Substitutions in an antibody Fv directed at a Zobellviridae coil containing protein

The target was the coil containing protein of unclassified Zobellviridae: MNQRQLKKLLGRLESGYLDAMIERHTKAGSKPSTIAKFTDQRTKAEEYKNQLADDASHKAHLDSTRPVRLKAAATKMRNTMANQERPRKKDLNE

The starting Fv, numbered sequentially along each chain, was: VH: EVQLQQSGAELVKPGASVKLSCTASGFPSNKFTLHWVKQRPEQGLEWIGRIFSPSGRTKYDPKFQGKATITADTSSNAAYLQLSSLTSEDTAVYFCARLLIALDYWGQGTLVTVSS VL: DIVLTQSPASLAVSLGQRATISCRASESVSSSFFNYLHWYQQKPGQPPKLLIYRASKLASGIPTRFSGSGSRTDFTLTINPVEADDVATYYCQQNDGKIWAFGGGTKLEIK

Modelled complex:
């Protein structure tokens, strides 16, 4: 799965879409294969989210050990971490 | 029927290591995240960490970094918890659980007793 | 890391009465759509059993005398009426943070 596809899955995780679909299909008694489709997407999105958080932590450590760094690194990193930790409101369509 | 079958009780000496197993049936473990939880005698529940199968990536509570290693094997539909450098503080029941929305299904637990 | 504090640590309630258990989070565990706070029941010698997910949703097979409420940092589990089968320890749990956490537990006994 490429990075663009992973970013799309992360958006679905953060908006609550995947959790809403899992709940809907579980309550409806849908086939296990249907539920597994969404739990698989959720697993991959969660893994990507954790990878981004790990990369941000590693970058912050490197920045703290080298005094001259990219101009907006700390601001960009703060913004990226904040966006990754909050669900979006996209699941209103659910 | 969904099941998480855990390996049997362990009696081990301080300083040793132990590897606990959790085998899933009734669902593909690589489509869910599996979690490990510790419960010391007459104590509460402590989250140890989780694994994203089949990638094998893990996340741990910092308290268990260096103590716990979680692995998975998709071909056996199982996850494992290895505990190293055992001390009396590691005497506990260890549960595995799957995530649906919350931890909706739990294994029966494995008692690990660390005794000299 | 988000810490959960349960109160009381133990309580004794008469059969037929209401039991109320509190869980407080050190940071919000809520989004615009969901509360990432769950409740489990554990009887001696058994694994935990999911009671309530997303603060207020009843898990499959759980009686309606169990209910949950709250948002952000303050959550409540209510058992009404309390029955003999409810003697157990109850835990809240959050899965909003990078590191998941359980509350310290609340033992419920029949008075």

None of these binders was made or assayed, and all structures and binding effects were computed predictions.

1. The predicted affinity of the mutant combining VH asparagine 30 to histidine and VH phenylalanine 52 to arginine sank below that of the starting template. VH Asn30 had only grazed target Asp40, whereas VH Phe52 had rested against target Thr43, Glu46, Glu47 and Asn50. Losing that ring was the likelier cause, although the mutant could not be placed reliably.

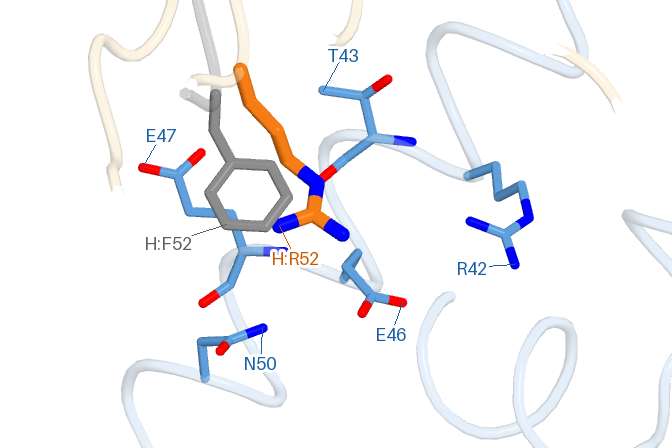
VH phenylalanine 52 to arginine, with the old side chain in gray, the new one in orange, and target Thr43, Glu46, Glu47 and Asn50 in blue. In every panel, a dashed line is a polar contact in that particular model; the text counts only contacts that most of the models share.

2. Once VH arginine 50 to tyrosine, VH phenylalanine 52 to aspartate, VL phenylalanine 33 to isoleucine and VL lysine 98 to aspartate were introduced, the modelled interaction weakened, and the template was retained. No dependable pose emerged. VH Arg50 had hydrogen-bonded to target Asn50, and VH Asp52 may have been repelled by target Glu46 and Glu47.

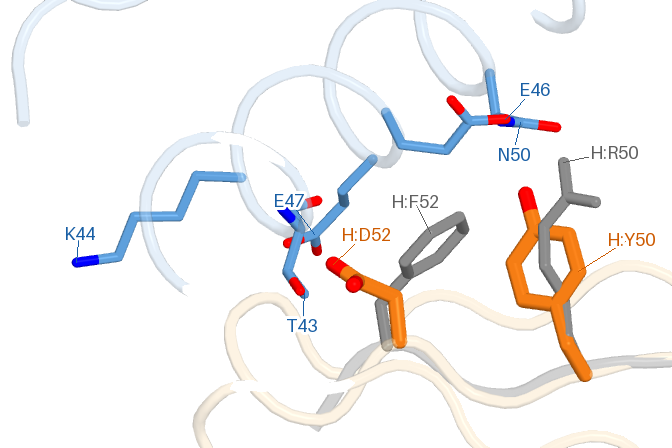
VH phenylalanine 52 to aspartate and arginine 50 to tyrosine, near target Glu46, Glu47 and Asn50.

3. There was reason to expect that VL phenylalanine 34 to leucine made binding stronger, and this mutant became the template. Both side chains lay against Gly16 in a target loop, but VH Ile101 now also reached target Glu23, and VL Asp96 formed a salt bridge with target Lys49. The smaller CDR-L1 residue may have let neighbouring loops settle closer.

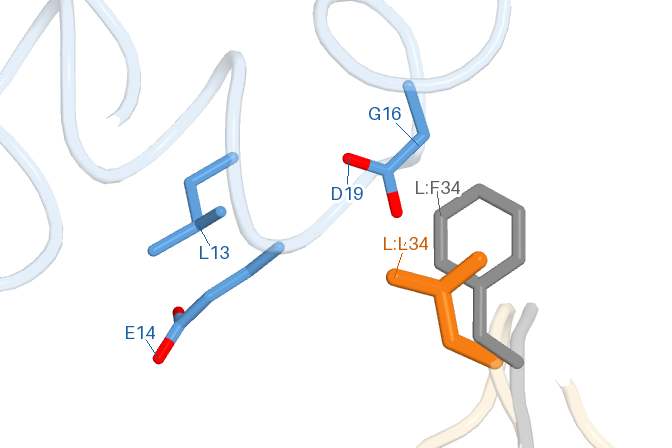
VL phenylalanine 34 to leucine, beside target Glu14 and Gly16.

4. Under VH phenylalanine 52 to lysine and VL aspartate 96 to valine, predicted affinity moved sharply downward, and neither was kept. The pair removed a ring lying on target Glu46 and Glu47 and the salt bridge to target Lys49. Without a trustworthy pose, either loss could have been responsible.

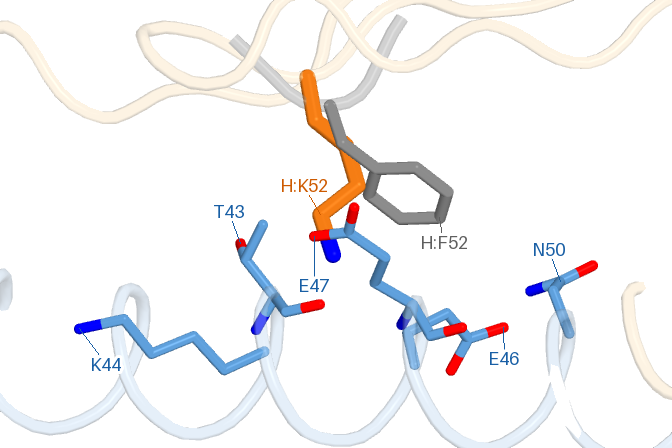
VH phenylalanine 52 to lysine, near target Thr43, Glu46 and Glu47.

5. With VH phenylalanine 32 to leucine, VH phenylalanine 52 to histidine, VL tyrosine 36 to arginine and VL lysine 98 to glutamate, computed affinity fell far below the template's. The mutant, whose placement was uncertain, was discarded. Besides VH Phe52, it had given up VH Phe32, which touched target Thr39, and VL Lys98, which met target Ala53 and hydrogen-bonded to target Ser57.

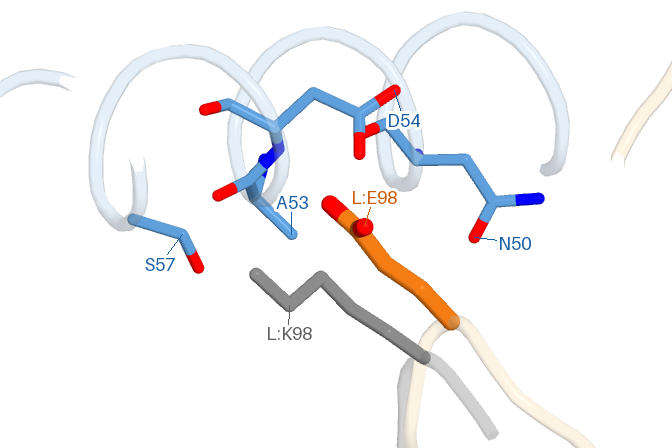
VL lysine 98 to glutamate, near target Ala53, Asp54 and Ser57.

6. After VL serine 31 to valine was introduced, the predicted interaction persisted at about the same strength, so the template stood. Either residue only brushed target Glu14, suggesting a peripheral position. VL Phe33 and VL Leu34 lost their packing against target Ser15 and Gly16 at no evident cost.

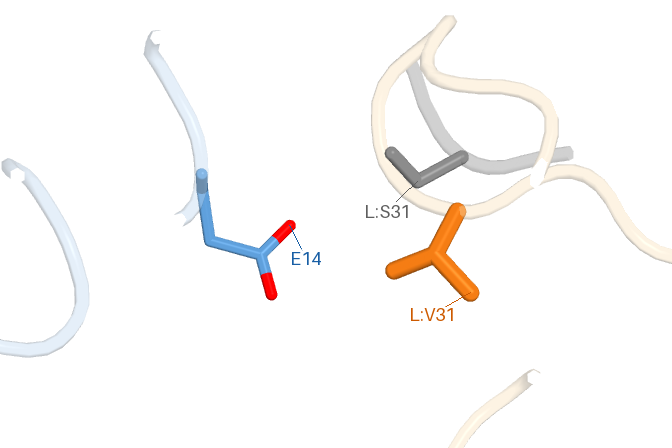
VL serine 31 to valine, beside target Glu14.

7. VH arginine 57 to glutamate together with VH isoleucine 101 to arginine was expected to make binding much weaker, and both were dropped. The first put an acid where a salt bridge to target Glu47 had been. The second replaced a compact hydrophobic group resting on target Asp19 and Glu23. Charge repulsion and crowding were plausible, but no reliable structure supported either.

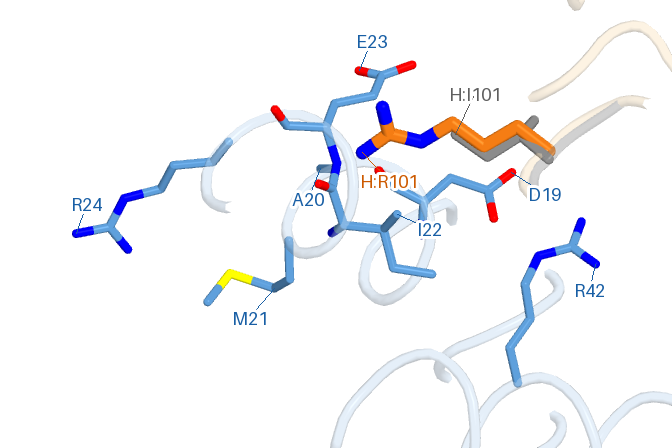
VH isoleucine 101 to arginine, among target Asp19, Ile22, Glu23 and Arg42.

8. Under VH arginine 50 to glutamate, VH phenylalanine 52 to methionine, VH isoleucine 101 to leucine and VL aspartate 96 to tyrosine, predicted affinity hardly moved, and the template was unchanged. VH Met52 packed against target Thr43 and Glu47, and VH Leu101 against target Ile22 and Glu23, so both hydrophobic replacements seemed serviceable. The hydrogen bond to target Asn50 disappeared, as did salt bridges to target Glu47, Lys49 and Asp54. New contacts from VH Leu99 and VH Leu100 to target Arg42 may have compensated.

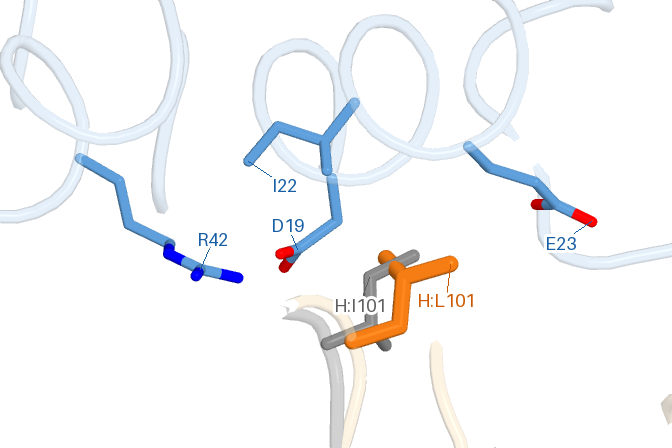
VH isoleucine 101 to leucine, with target Asp19, Ile22, Glu23 and Arg42.

9. The predicted affinity of the mutant carrying VH threonine 33 to phenylalanine and VL lysine 98 to glutamine rose far above the template's, and both were carried forward. VH Thr33 had scarcely reached target Thr43, whereas the new CDR-H1 ring covered target Thr43, Glu46 and Glu47, whose side-chain carbons offer a packing surface despite their polar ends. VL Gln98 still met target Ala53 and hydrogen-bonded to target Asn50 instead of Ser57. The pose shifted, pairing VH Arg57 with target Asp54 and drawing VH Phe32 off target Thr39. Neither substitution was tested alone.

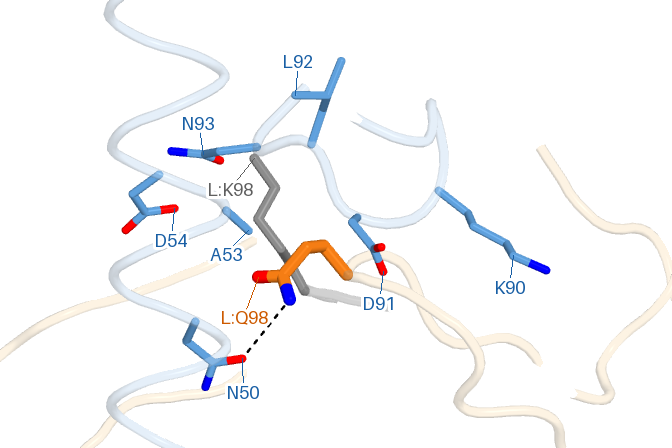
VL lysine 98 to glutamine, beside target Asn50, Ala53 and Asp54.

10. Once VH phenylalanine 52 to tyrosine and VH serine 55 to aspartate were introduced, the computed interaction weakened greatly, and the template was kept. Both original CDR-H2 residues had engaged target Glu47, the serine through a hydrogen bond. A carboxylate there was probably repelled, though the unresolved pose left open whether the tyrosine hydroxyl also interfered.

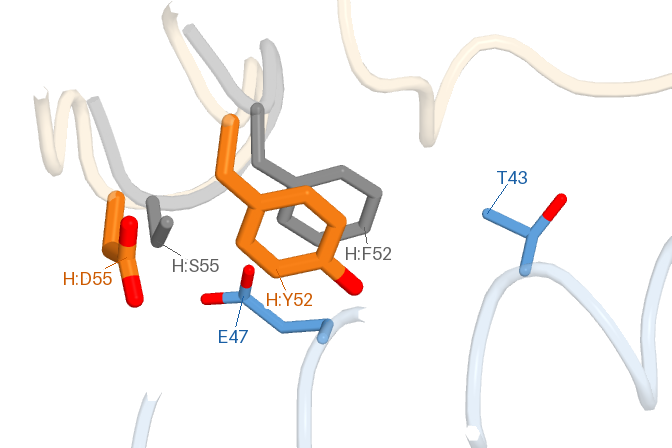
VH phenylalanine 52 to tyrosine and serine 55 to aspartate, near target Thr43 and Glu47.

11. There was reason to expect that VH asparagine 30 to threonine, VH leucine 99 to lysine, VL serine 32 to threonine and VL leucine 34 to isoleucine made binding stronger, and the mutant became the template. VH Lys99 preserved the leucine's packing against target Glu46 and added a salt bridge to it, despite lying near the positive target Arg42. Elsewhere, VL Lys57 paired with target Glu23. Neither threonine made a lasting contact, and VL Ile34 met target Glu14 and Gly16 as leucine had. The new ion pairs offered a plausible explanation, but no substitution was isolated.

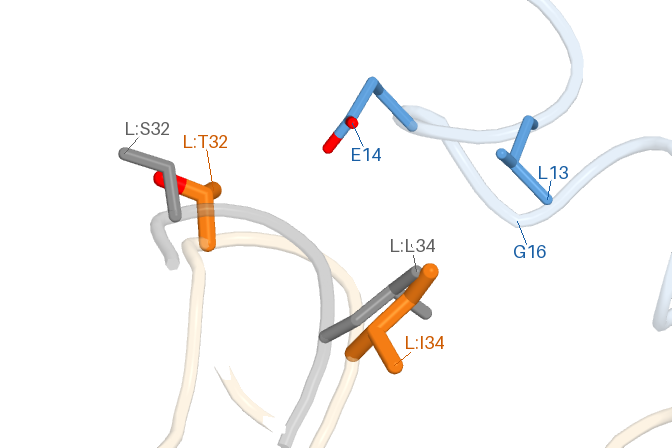
VL leucine 34 to isoleucine and serine 32 to threonine, near target Leu13, Glu14 and Gly16.

12. Under VH phenylalanine 52 to arginine and VL phenylalanine 33 to asparagine, modelled affinity dropped steeply, and neither was adopted. VL Asn33 kept the contact with target Ser15, but VH Arg52 left target Thr43 and Glu47 for Asn50 and a salt bridge with Asp54. In the shifted pose, VH Arg50 lost target Asn50 and VH Lys31 no longer packed against target Asp40. The added ion pair apparently could not repay these losses.

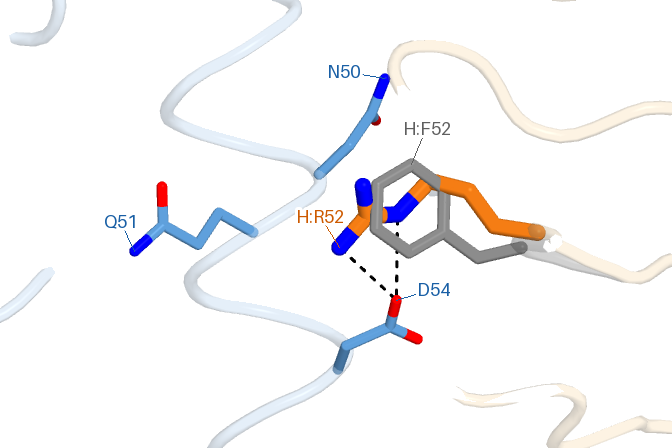
VH phenylalanine 52 to arginine, with target Asn50, Gln51 and Asp54.

13. For VH isoleucine 101 to tyrosine, predicted affinity sank far below that of the template, which was retained. This CDR-H3 isoleucine had fitted against target Asp19 and Arg42. The mutant had no convincing pose, but the single substitution suggested that the site could not accommodate a large, polar-tipped ring.

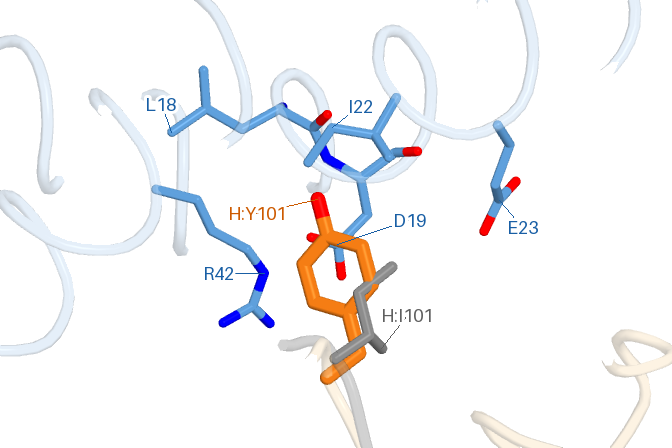
VH isoleucine 101 to tyrosine, among target Asp19, Ile22, Glu23 and Arg42.

14. When VH phenylalanine 33 to serine, VH arginine 57 to serine, VH lysine 99 to histidine and VL lysine 57 to alanine were introduced, the predicted interaction weakened, and the mutant was set aside. The shorter side chains forfeited the ring's packing across target Thr43, Glu46 and Glu47, along with salt bridges to target Glu23, Glu47 and Asp54. VH His99 held target Glu46 by only a hydrogen bond. As the pose shifted, VH Phe52 reached target Glu46 and VH Ser29 bonded to target Asp40, perhaps limiting the damage.

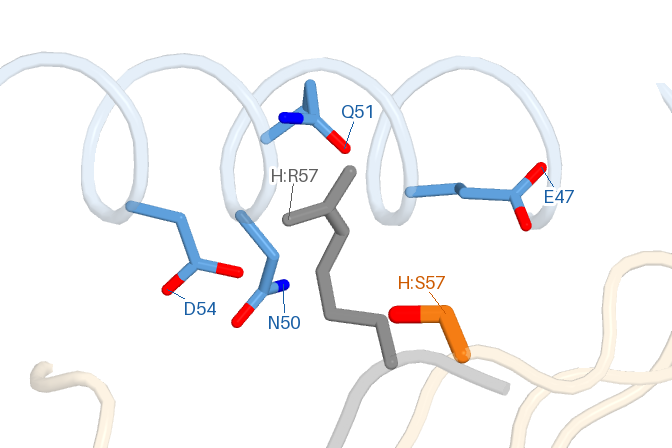
VH arginine 57 to serine, near target Glu47, Asn50, Gln51 and Asp54.

15. VH lysine 99 to arginine, VH isoleucine 101 to histidine, VL serine 31 to histidine and VL phenylalanine 33 to asparagine were together expected to make binding much weaker, and none was kept. VH Arg99 maintained the salt bridge to target Glu46, but VH His101 lay on target Ile22 and Glu23 rather than Asp19 and Arg42. VL Asn33 lost target Ser15, and the altered pose separated VH Lys31 from target Asp40. Since leucine at VH 101 had made similar contacts in mutant 8, histidine's polarity or shape may have contributed.

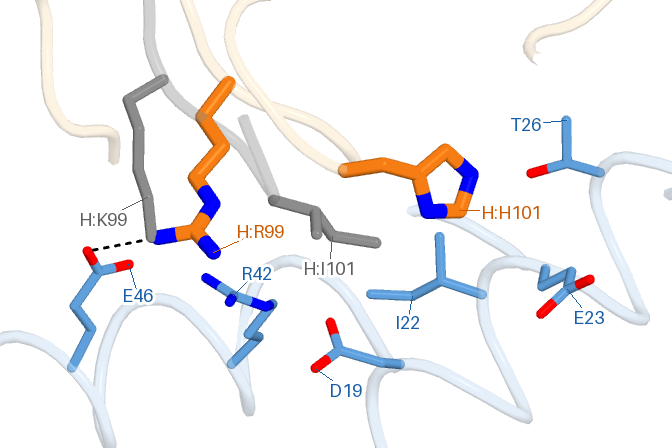
VH lysine 99 to arginine and isoleucine 101 to histidine, with target Ile22, Glu23, Arg42 and Glu46.

16. Under VL lysine 57 to arginine, computed affinity did not move appreciably, and the template kept its lysine. Either CDR-L2 residue formed a salt bridge with target Glu23. Arginine also approached the like-charged target Lys27, which may have cancelled any advantage.

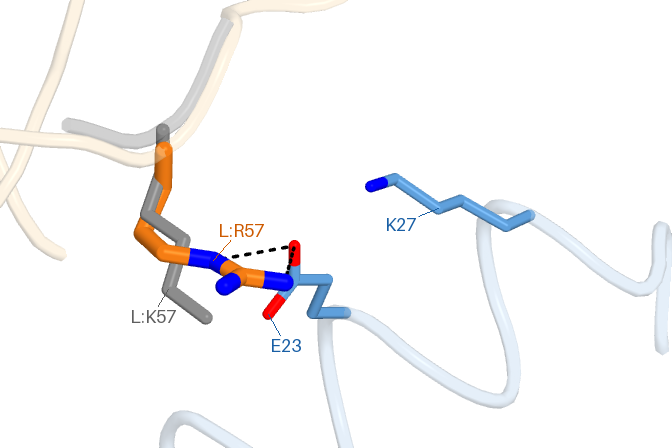
VL lysine 57 to arginine, beside target Glu23 and Lys27.

17. With VH phenylalanine 33 to tyrosine, VH serine 55 to glutamate, VH leucine 100 to valine and VL isoleucine 34 to valine, predicted affinity fell far below the template's, and the mutant was rejected. VH Tyr33 gained hydrogen bonds to target Glu47 and Asn50 but packed only against Glu46, while VH Glu55 lost the serine's bond to target Glu47. VH Val100 kept a backbone hydrogen bond to target Arg42 but no longer packed against it or Thr39, and VL Val34 merely skimmed target Glu14 and Gly16. Reduced packing and adjacent acids probably outweighed the new bonds.

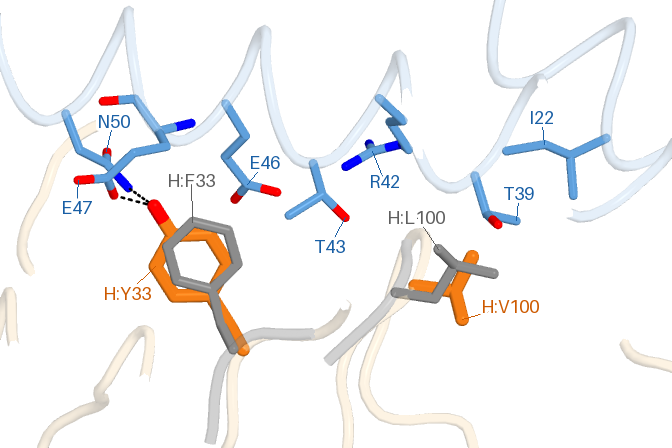
VH phenylalanine 33 to tyrosine and leucine 100 to valine, with target Thr39, Arg42, Glu46, Glu47 and Asn50.

The best design overall was mutant 11, which was predicted to bind far more strongly than the starting Fv. It differed from the start in carrying VH Thr30, Phe33 and Lys99 and VL Thr32, Ile34 and Gln98, and its interface was modelled with confidence.

Its sequence was: VH: EVQLQQSGAELVKPGASVKLSCTASGFPSTKFFLHWVKQRPEQGLEWIGRIFSPSGRTKYDPKFQGKATITADTSSNAAYLQLSSLTSEDTAVYFCARKLIALDYWGQGTLVTVSS VL: DIVLTQSPASLAVSLGQRATISCRASESVSSTFINYLHWYQQKPGQPPKLLIYRASKLASGIPTRFSGSGSRTDFTLTINPVEADDVATYYCQQNDGQIWAFGGGTKLEIK

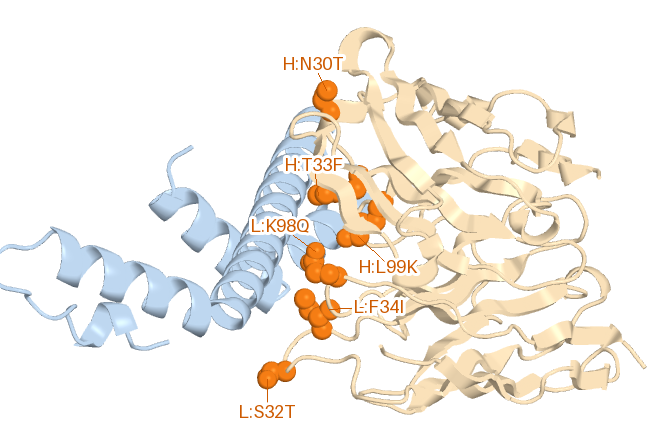
The final complex, with the target in pale blue, the binder in pale orange and the side chains that differ from the start as orange spheres.

The predictions favored a binder that laid hydrophobic side chains along the target helix from Thr39 to Asp54 and surrounded them with positive charges. Phenylalanines at VH 33 and VH 52 together covered target Thr43, Glu46 and Glu47. VH Lys31 paired with target Asp40, VH Lys99 with target Glu46, VH Arg57 with target Glu47 and Asp54, and VH Lys59 with target Asp54. Hydrogen bonds ran from VH Ser55 to target Glu47 and from VH Arg50 and VL Gln98 to target Asn50. Aliphatic residues the size of leucine or isoleucine suited VH 100, VH 101 and VL 34, while basic residues at VL 54 and VL 57 matched target Asp19 and Glu23.

The predictions disfavored charged or polar residues at VH 52, acids at VH 55 or VH 57, rings or arginine at VH 101, and shortening of the side chains that supplied packing or salt bridges. Apart from tyrosine at VH 101, these cautions were inferred from mutants carrying several substitutions. Overall, an added polar contact appeared most useful when the packing around it was preserved.